Designing an antibody Fv against the GpW protein

The starting design is an antibody Fv that rests heavy-chain and light-chain loops against helices and adjoining loops of its target, the GpW protein from Hyphomicrobiales. All structures and binding outcomes here are computed predictions, and none comes from an experiment.

Target sequence: MAWTQADIDALKRAIKTGARRVEYGSGETKRVVDYRSLAEMKEILADMEDEVAGPLAPQRTAITQFSRD

Starting design: VH: QVQLVQSGAEVKKPGASVKVSCKASGYTFTSYVIHWVRQAPGQGLEWMGTIEPKYGILNYAQKFQGRVSMTRDTSTSTVYMELSSLRYEDTAVYYCARGPYDLDDDDDLTIDDGLGYWGQGTLVTVSS VL: QSVLTQPASVSGSPGQSITISCTGTSSDGDEWYGFSWYQQHPGKAPKLMIYEYSERASGVSSRFSGSKSGNTASLTISGLQAEDEADYYCFSFHFSAGYVFGGGTKLTVL

Here is the predicted structure of the unmutated complex.
Amino acid sequence: MAWTQADIDALKRAIKTGARRVEYGSGETKRVVDYRSLAEMKEILADMEDEVAGPLAPQRTAITQFSRD
Amino acid sequence: QVQLVQSGAEVKKPGASVKVSCKASGYTFTSYVIHWVRQAPGQGLEWMGTIEPKYGILNYAQKFQGRVSMTRDTSTSTVYMELSSLRYEDTAVYYCARGPYDLDDDDDLTIDDGLGYWGQGTLVTVSS
Amino acid sequence: QSVLTQPASVSGSPGQSITISCTGTSSDGDEWYGFSWYQQHPGKAPKLMIYEYSERASGVSSRFSGSKSGNTASLTISGLQAEDEADYYCFSFHFSAGYVFGGGTKLTVL
Repeated sequence: MAWTQADIDALKRAIKTGARRVEYGSGETKRVVDYRSLAEMKEILADMEDEVAGPLAPQRTAITQFSRD
Repeated sequence: QVQLVQSGAEVKKPGASVKVSCKASGYTFTSYVIHWVRQAPGQGLEWMGTIEPKYGILNYAQKFQGRVSMTRDTSTSTVYMELSSLRYEDTAVYYCARGPYDLDDDDDLTIDDGLGYWGQGTLVTVSS
Repeated sequence: QSVLTQPASVSGSPGQSITISCTGTSSDGDEWYGFSWYQQHPGKAPKLMIYEYSERASGVSSRFSGSKSGNTASLTISGLQAEDEADYYCFSFHFSAGYVFGGGTKLTVL
């Protein structure tokens, strides 16, 4: 499934609340994702915004990668 | 004028639960988050959790996960914090504090800070 | 013990400047977000002094300033006055720890 503006908004709300668990969709299509890091959430957010905006998207600043093993 | 008015002091026995209310006024209730912070006698400040009031998004401190429940009622502009299975060490003053929640920021996504408005505090005493 | 480290106490004489540090523990490549500072007098709720690293809250004296370098935030109080004697807390966010208050610093004005 493709990302939507509603998914972007849900991820932004979670980040701004400090929540690592994000609920996407509603009703029967509701899904929950538990993210491992803020870097992961920011990387996915950038991907979401590029997908939703398509070829006309403004160029994004590079996302800082964070790896924890 | 922004105000956060909390419910009155409580005395509880170990094992009981307490529910503290925080009524907000003077601002758009759904435009800010509410943090709960406690302070045991002679101790520092301890963050317990955050509730986002429009969508009910929760972020609990790991220490309280499983014992704390934060809820809100948007029709009365009130948030609630319930702490269960009370212990003697839960004796503290419990504060609600308003935190920023700016989703329209065009800058890089960052965690906003600044708890500018605090409730008066609610003393919860856990004793036999 | 807090993962945000503050000195337990600092002291200064009236008119001097003092600095209170607040250092987050490091993890690989990660940061602490949104340092803010709170003043608390005995029996009172905390008062926001500095937010977003260096922004002064409304009504706070220009004697208070904040800065950040790496994972260390600093609160500087210049022109120290008797009423500055209080406890000071930093507050920040780290993904693995959540929101965290520092352990607090007691400022004594001698």

Binder residues carry H: for the heavy chain or L: for the light chain, and unprefixed residues belong to the target. Numbering runs sequentially along each chain, without an antibody scheme.

At the outset, CDR-H2 lies against Arg13 and the stretch from Thr17 to Ala19. CDR-H3 covers Arg13, Ile15 and Lys16, with a salt bridge from H:Asp112 to Lys16. The light chain meets Gly18, Arg20 and the patch around Leu38. Each mutant is made from the best design so far, called the baseline, and compared with it.

H:Leu109 rests against Ile15 and Lys16, and L:Phe93 against Gly18. True or false: with H:L109I + L:F93D, the binder is no longer predicted to bind as well as the baseline?

True, it is predicted to bind less well, and the baseline stands. The pose shifts: H:Ile109 meets Ile15, Lys42 and Leu45, L:Asp93 only grazes Gly18, and H:Tyr101 leaves Arg13 and Lys16. Glycine exposes backbone that a flat ring can cover, so a short, charged aspartate is plausibly a poor replacement, though either substitution could be responsible.

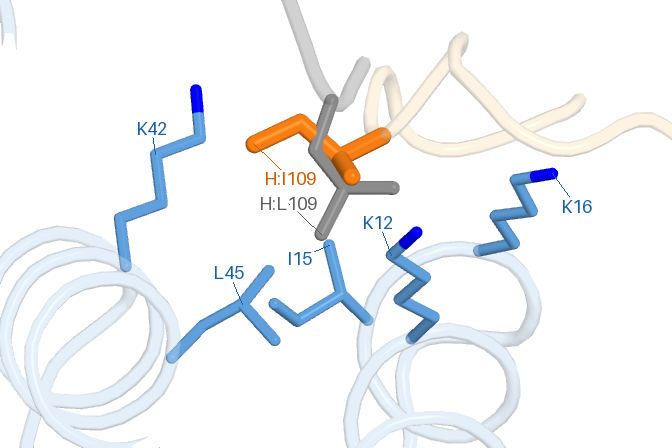
H:L109I is shown near Ile15, Lys16, Lys42 and Leu45, with the old side chain gray, the new one orange and target residues blue. Throughout, dashed lines are the polar contacts of just the one model drawn; the discussion ignores those that don't recur across predictions.

H:Glu52 touches Thr17, while L:Phe95 nestles among Arg20, Arg36, Ser37, Leu38 and Met41. In the computational model, does H:E52A + L:F95I tighten or loosen the complex?

It loosens the modelled complex greatly and is set aside. No reliable pose emerges, so the new contacts are unknown. Isoleucine probably cannot fill the broad site that the ring occupies, and alanine may leave a gap beside Thr17.

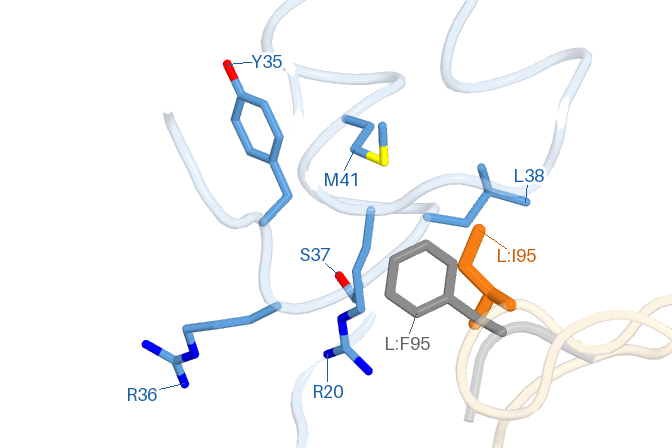
L:F95I is overlaid on the baseline pose among Arg20, Tyr35, Arg36, Ser37, Leu38 and Met41.

H:Asp108 has no lasting contact with the target, and L:Tyr99 only brushes Lys16 and Thr17. Would H:D108S + L:Y99F be a gain or a loss for predicted binding?

A gain, and both substitutions enter the baseline. The backbone of H:Ser108 hydrogen-bonds to Lys16, and L:Phe99 settles against Thr17. The pose shifts, bringing H:Val33 and H:Thr50 onto Thr17 and giving the H:Thr30 backbone a hydrogen bond to Arg13. H:Tyr101 loses its packing, and H:Thr110 its bond to Lys16. Removing a hydroxyl may let the ring approach Thr17, and removing a charge may let the acidic CDR-H3 rearrange, but their shares cannot be separated.

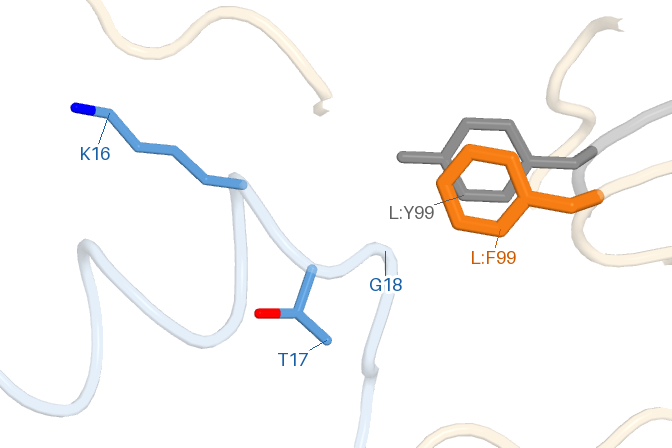
L:Y99F is shown with Lys16, Thr17 and Gly18.

H:Leu58 skims Ala19, and H:Ser108 has its backbone bond to Lys16. How is H:L58G + H:S108V predicted to fare against the baseline?

It fares far worse and is dropped. The model cannot place this mutant with confidence, so contacts offer no explanation. Glycine may make CDR-H2 too flexible, or the branched valine may disfavor the backbone shape that reaches Lys16.

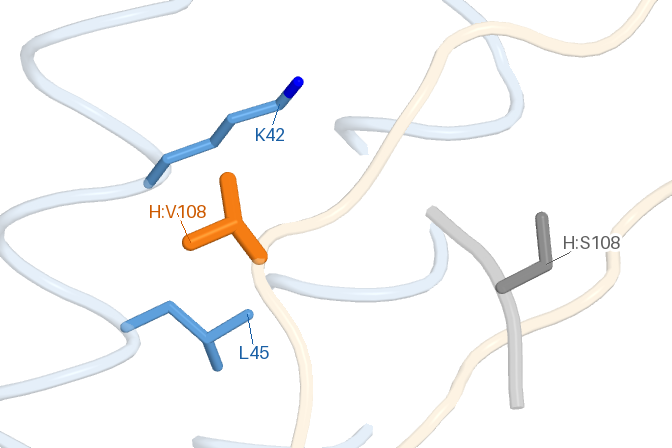
H:S108V is overlaid on the baseline pose with Lys42 and Leu45.

H:Tyr55 hydrogen-bonds to Asp9 and lies along Asp9, Ala10 and Arg13, while H:Thr110 just reaches Lys16. Does H:Y55S + H:T110S improve the predicted affinity?

No, predicted affinity drops sharply, and the baseline is kept. H:Ser55 makes only glancing contact with Arg13, and H:Ser110 remains marginal at Lys16. The salt bridge from H:Lys54 to Asp9 and the bond from H:Asn59 to the Thr17 backbone disappear. The missing ring is the likelier cause, since serine is too small to cover this helix face.

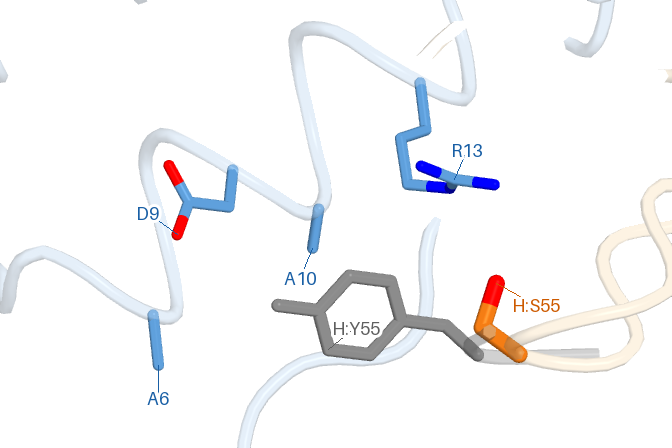
H:Y55S is shown with Ala6, Asp9, Ala10 and Arg13.

In the current pose, H:Glu52 forms a salt bridge with Arg13, and H:Leu109 fits among Lys12, Ile15, Lys42 and Leu45. True or false: with H:E52Y + H:L109I, predicted binding falls short of the baseline?

True, and by a wide margin, so neither substitution is kept. H:Tyr52 touches Arg13 and Thr17 but offers no negative charge, and H:Ile109 retains only Lys12 and Leu45. H:Thr30 loses its bond to Arg13, while H:Val33 and H:Thr50 come off Thr17. The tyrosine probably crowds its neighbors as well as breaking the charge pair, and the reduced reach of isoleucine may add to the cost.

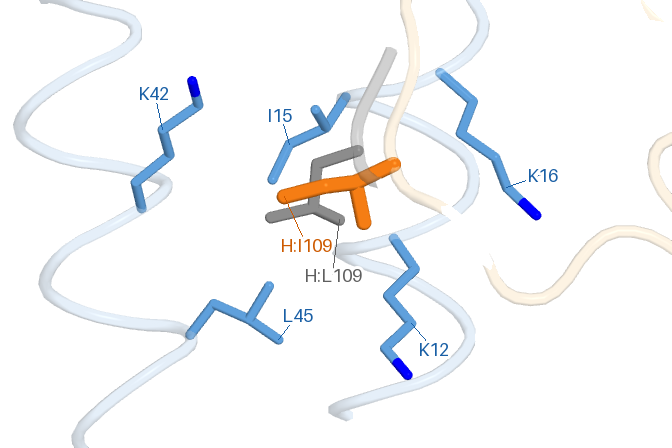
H:L109I is shown with Lys12, Ile15, Lys16, Lys42 and Leu45.

H:Leu103 leans on Arg13 and Lys16, and L:Phe93 covers Gly18. Does H:L103S + L:F93S tighten or loosen the modelled complex?

It loosens it, leaving the baseline unchanged. H:Ser103 keeps Arg13 but gives up Lys16, and L:Ser93 makes no consistent contact, although L:Phe95 picks up Tyr35. Both serines remove nonpolar surface, which likely matters because even arginine and lysine have long hydrocarbon stems to pack against.

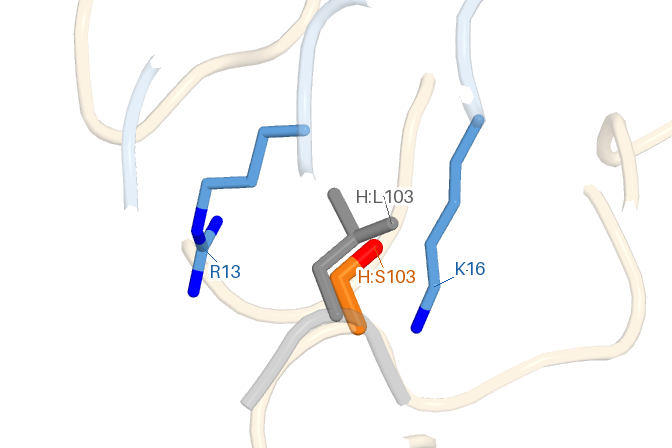
H:L103S is shown with Arg13 and Lys16.

H:Lys54 forms a salt bridge with Asp9 but also lies against the similarly charged Arg13, and L:Ala97 has no stable target contact. Would H:K54Y + L:A97R be a gain or a loss for computed binding?

A gain, and the pair is carried forward. H:Tyr54 rests on Arg13, while L:Arg97 finds no steady partner on the target. L:Phe95 adds Tyr35, though H:Tyr55 loses its hydrogen bond to Asp9 and L:Phe99 its packing on Thr17. A neutral ring beside Arg13 plausibly relieves enough repulsion to repay the lost salt bridge, but an indirect contribution from L:Arg97 remains possible.

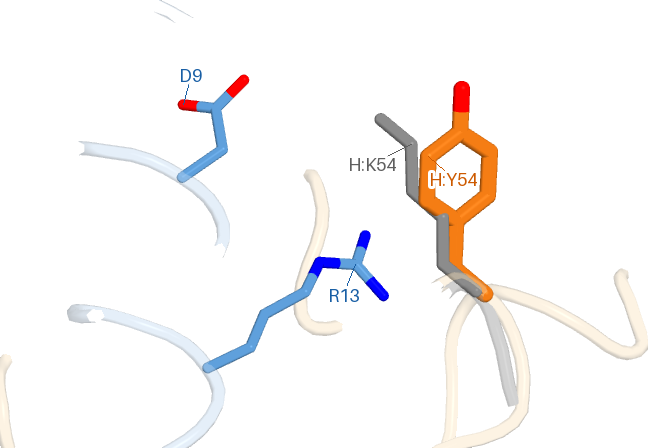
H:K54Y is shown with Asp9 and Arg13.

H:Tyr55 still covers Asp9, Ala10 and Arg13, and H:Leu103 spans Arg13 and Lys16. How does H:Y55W + H:L103K fare in the prediction, compared with the baseline?

It fares much worse and is discarded. With no dependable pose, any reason is conjecture. Lysine would bring a positive charge beside Arg13 and Lys16, and tryptophan may be too large for the tyrosine's place on the helix.

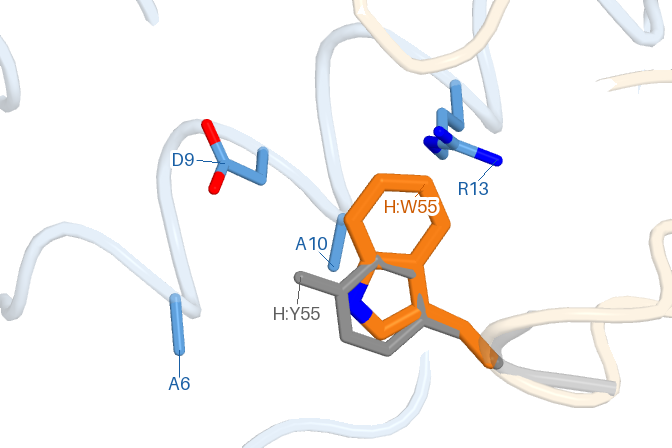
H:Y55W is overlaid on the baseline pose with Ala6, Asp9, Ala10 and Arg13.

H:Val33 sits against Thr17, and L:Phe93 against Gly18. Can H:V33L + L:F93S be expected to improve affinity?

No, expected affinity falls steeply, and the baseline holds. H:Leu33 still meets Thr17, but L:Ser93 again lacks a lasting contact, and H:Asn59 stops packing against Gly18. Uncovering Gly18 probably hurts, and the longer leucine may also nudge the neighboring target loop away.

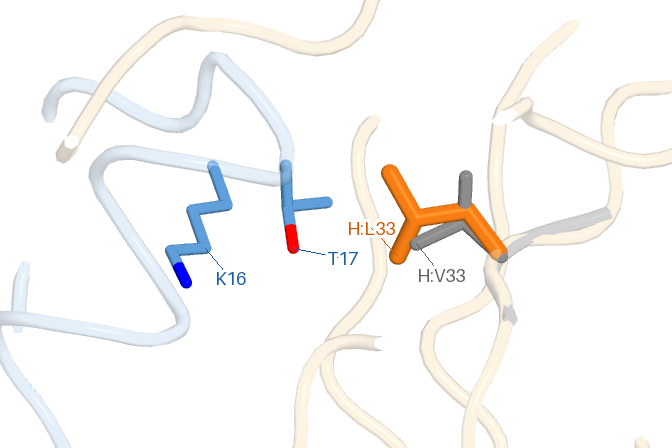
H:V33L is shown with Lys16 and Thr17, with the baseline binder overlaid on the mutant's pose.

Neither H:Gly56 nor H:Pro100 is in steady contact with the target. True or false: with H:G56V + H:P100L, the binder is predicted to bind less well than the baseline?

False; it is predicted to bind better, and this mutant becomes the baseline. H:Val56 and H:Leu100 make no steady contact either, so the contacts do not explain the result. Glycine and proline strongly influence backbone shape, and replacing one or both may help the loops adopt their bound form.

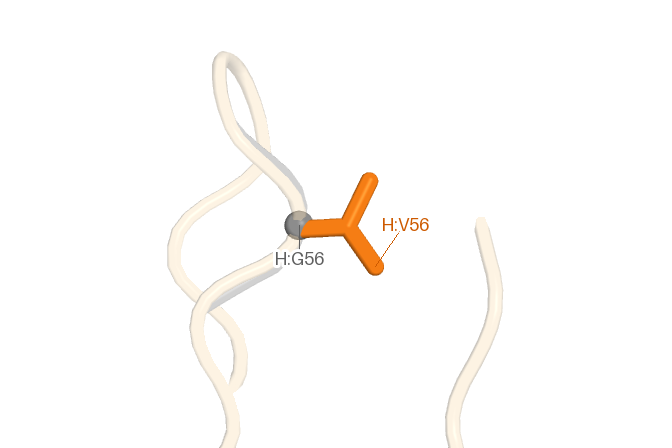
H:G56V is shown with no target residue near enough to draw.

H:Thr50 touches Thr17, and H:Glu52 both packs against Arg13 and pairs with its charge. In the model, does H:T50Y + H:E52K tighten or loosen the complex?

It loosens the modelled complex severely and is not retained. No trustworthy pose is found. Lysine would presumably turn attraction to Arg13 into repulsion, and tyrosine may not fit beside Thr17. Alanine, tyrosine and lysine in place of H:Glu52 all accompany large losses, though always with a second substitution.

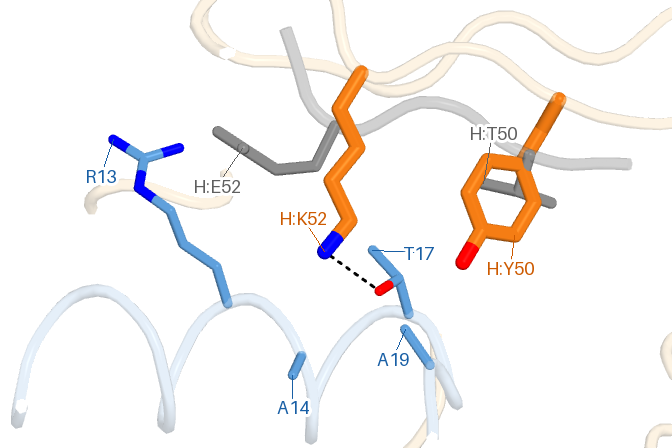
H:T50Y + H:E52K is shown with Arg13, Ala14, Thr17 and Ala19.

H:Leu58 lightly touches Ala19, and L:Phe93 lies over Gly18. Would H:L58V + L:F93D be a gain or a loss for predicted binding?

A loss, so the baseline remains. H:Val58 grazes Ala19 much as leucine does, while L:Asp93 trades the packing on Gly18 for a salt bridge with Arg20. Charged groups must shed water to pair up, so the bridge may be worth less than the ring it replaces. An effect of valine on CDR-H2 cannot be excluded.

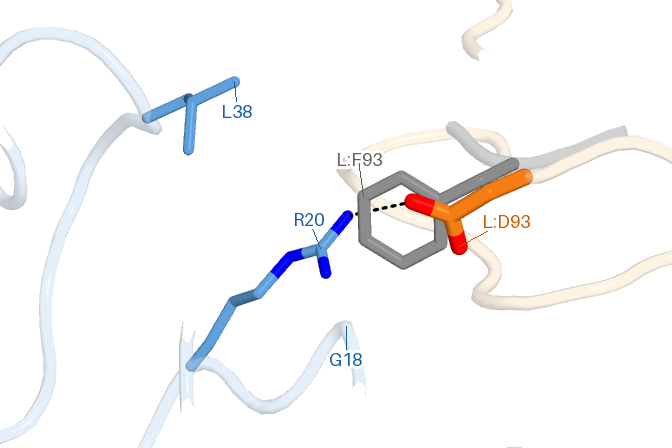
L:F93D is shown with Gly18, Arg20 and Leu38.

H:Asn59 hydrogen-bonds to the Gly18 backbone and lies against Gly18 and Ala19, while H:Leu109 contacts Lys12 and Leu45. How is H:N59H + H:L109K predicted to fare beside the baseline?

It fares far worse and is left behind. H:His59 preserves the asparagine's contacts. H:Lys109 keeps Leu45, bonds through its backbone to Lys42 and forms a salt bridge with Glu49, but leaves Lys12. Elsewhere, H:Ile57 exchanges Ala10 for Thr17, and CDR-H3 adds contacts with Lys16. These changes do not readily explain so large a loss. A positive charge near Lys12 and Lys42 may be costly, or histidine may fit with strain.

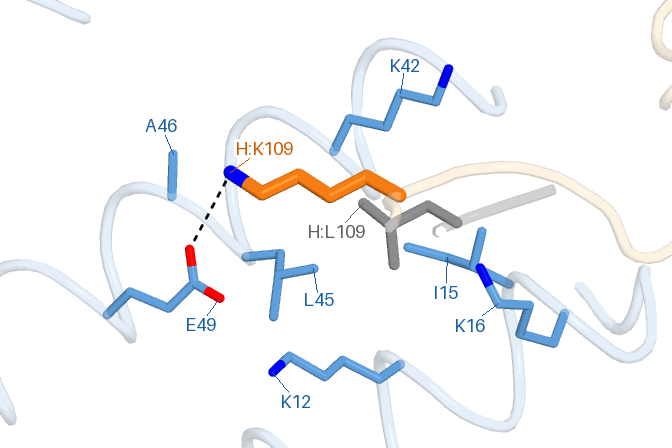
H:L109K is shown with Lys12, Lys42, Leu45 and Glu49 among the nearby target residues.

H:Tyr54 rests on Arg13, and H:Asp112 shares a backbone-to-backbone hydrogen bond with Lys16. Does H:Y54W + H:D112W improve the computed affinity?

No, computed affinity drops, and the baseline stays. H:Trp54 still covers Arg13, but H:Trp112 loses the hydrogen bond and hardly reaches Lys16. L:Phe95 lets go of Tyr35, while the H:Leu103 backbone gains a bond to Lys16. A bulky ring replacing a small acid plausibly displaces the CDR-H3 backbone, although either tryptophan could contribute.

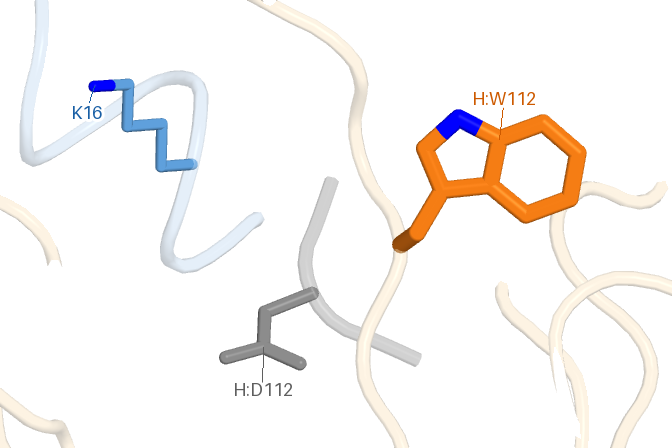
H:D112W is shown with Lys16.

The best design overall carries H:K54Y + H:G56V + H:P100L + H:D108S + L:A97R + L:Y99F, and it is predicted to bind far better than the starting design, with a confidently modelled interface.

Final design: VH: QVQLVQSGAEVKKPGASVKVSCKASGYTFTSYVIHWVRQAPGQGLEWMGTIEPYYVILNYAQKFQGRVSMTRDTSTSTVYMELSSLRYEDTAVYYCARGLYDLDDDDSLTIDDGLGYWGQGTLVTVSS VL: QSVLTQPASVSGSPGQSITISCTGTSSDGDEWYGFSWYQQHPGKAPKLMIYEYSERASGVSSRFSGSKSGNTASLTISGLQAEDEADYYCFSFHFSRGFVFGGGTKLTVL

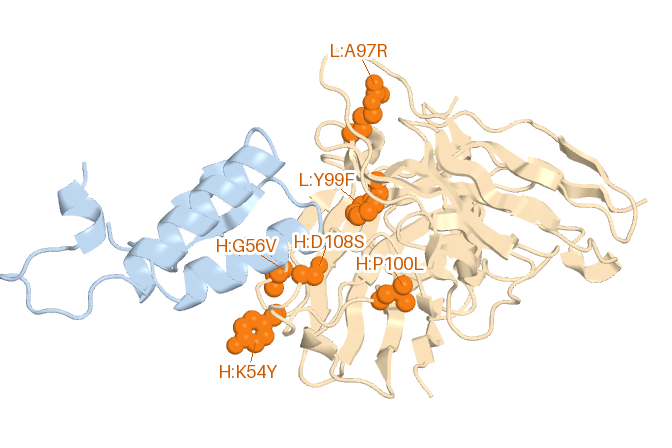
The whole final complex is shown with the target pale blue, the binder pale orange and the side chains that differ from the start as orange spheres.

The predictions favor a binder that surrounds the target's basic helix face with acids and uncharged packing groups. Arg13 is central: H:Glu52 and H:Asp104 pair with its charge, while H:Tyr54, H:Tyr55, H:Ile57 and H:Leu103 pack around it. H:Asp106 pairs with Lys12, H:Leu109 spans Lys12 and Leu45, and the backbones of H:Asp105 and H:Asp112 hold Lys16.

Around Thr17, the favored side chains are compact, as in H:Val33 and H:Thr50, with H:Asn59 bonding to the adjacent Gly18 backbone. On the light chain they are aromatic, with L:Phe93 over Gly18 and L:Phe95 in the patch around Arg20, Tyr35, Leu38 and Met41. Loop positions without target contacts can also matter, as the pair H:Val56 and H:Leu100 shows.

Because the substitutions come in pairs, lessons about single positions remain inferences. With that caution, the predictions disfavor lysine near Lys12, Arg13 or Lys16, extra bulk around Thr17, shrinking the contacting aromatic rings, and giving up nonpolar packing for a new salt bridge.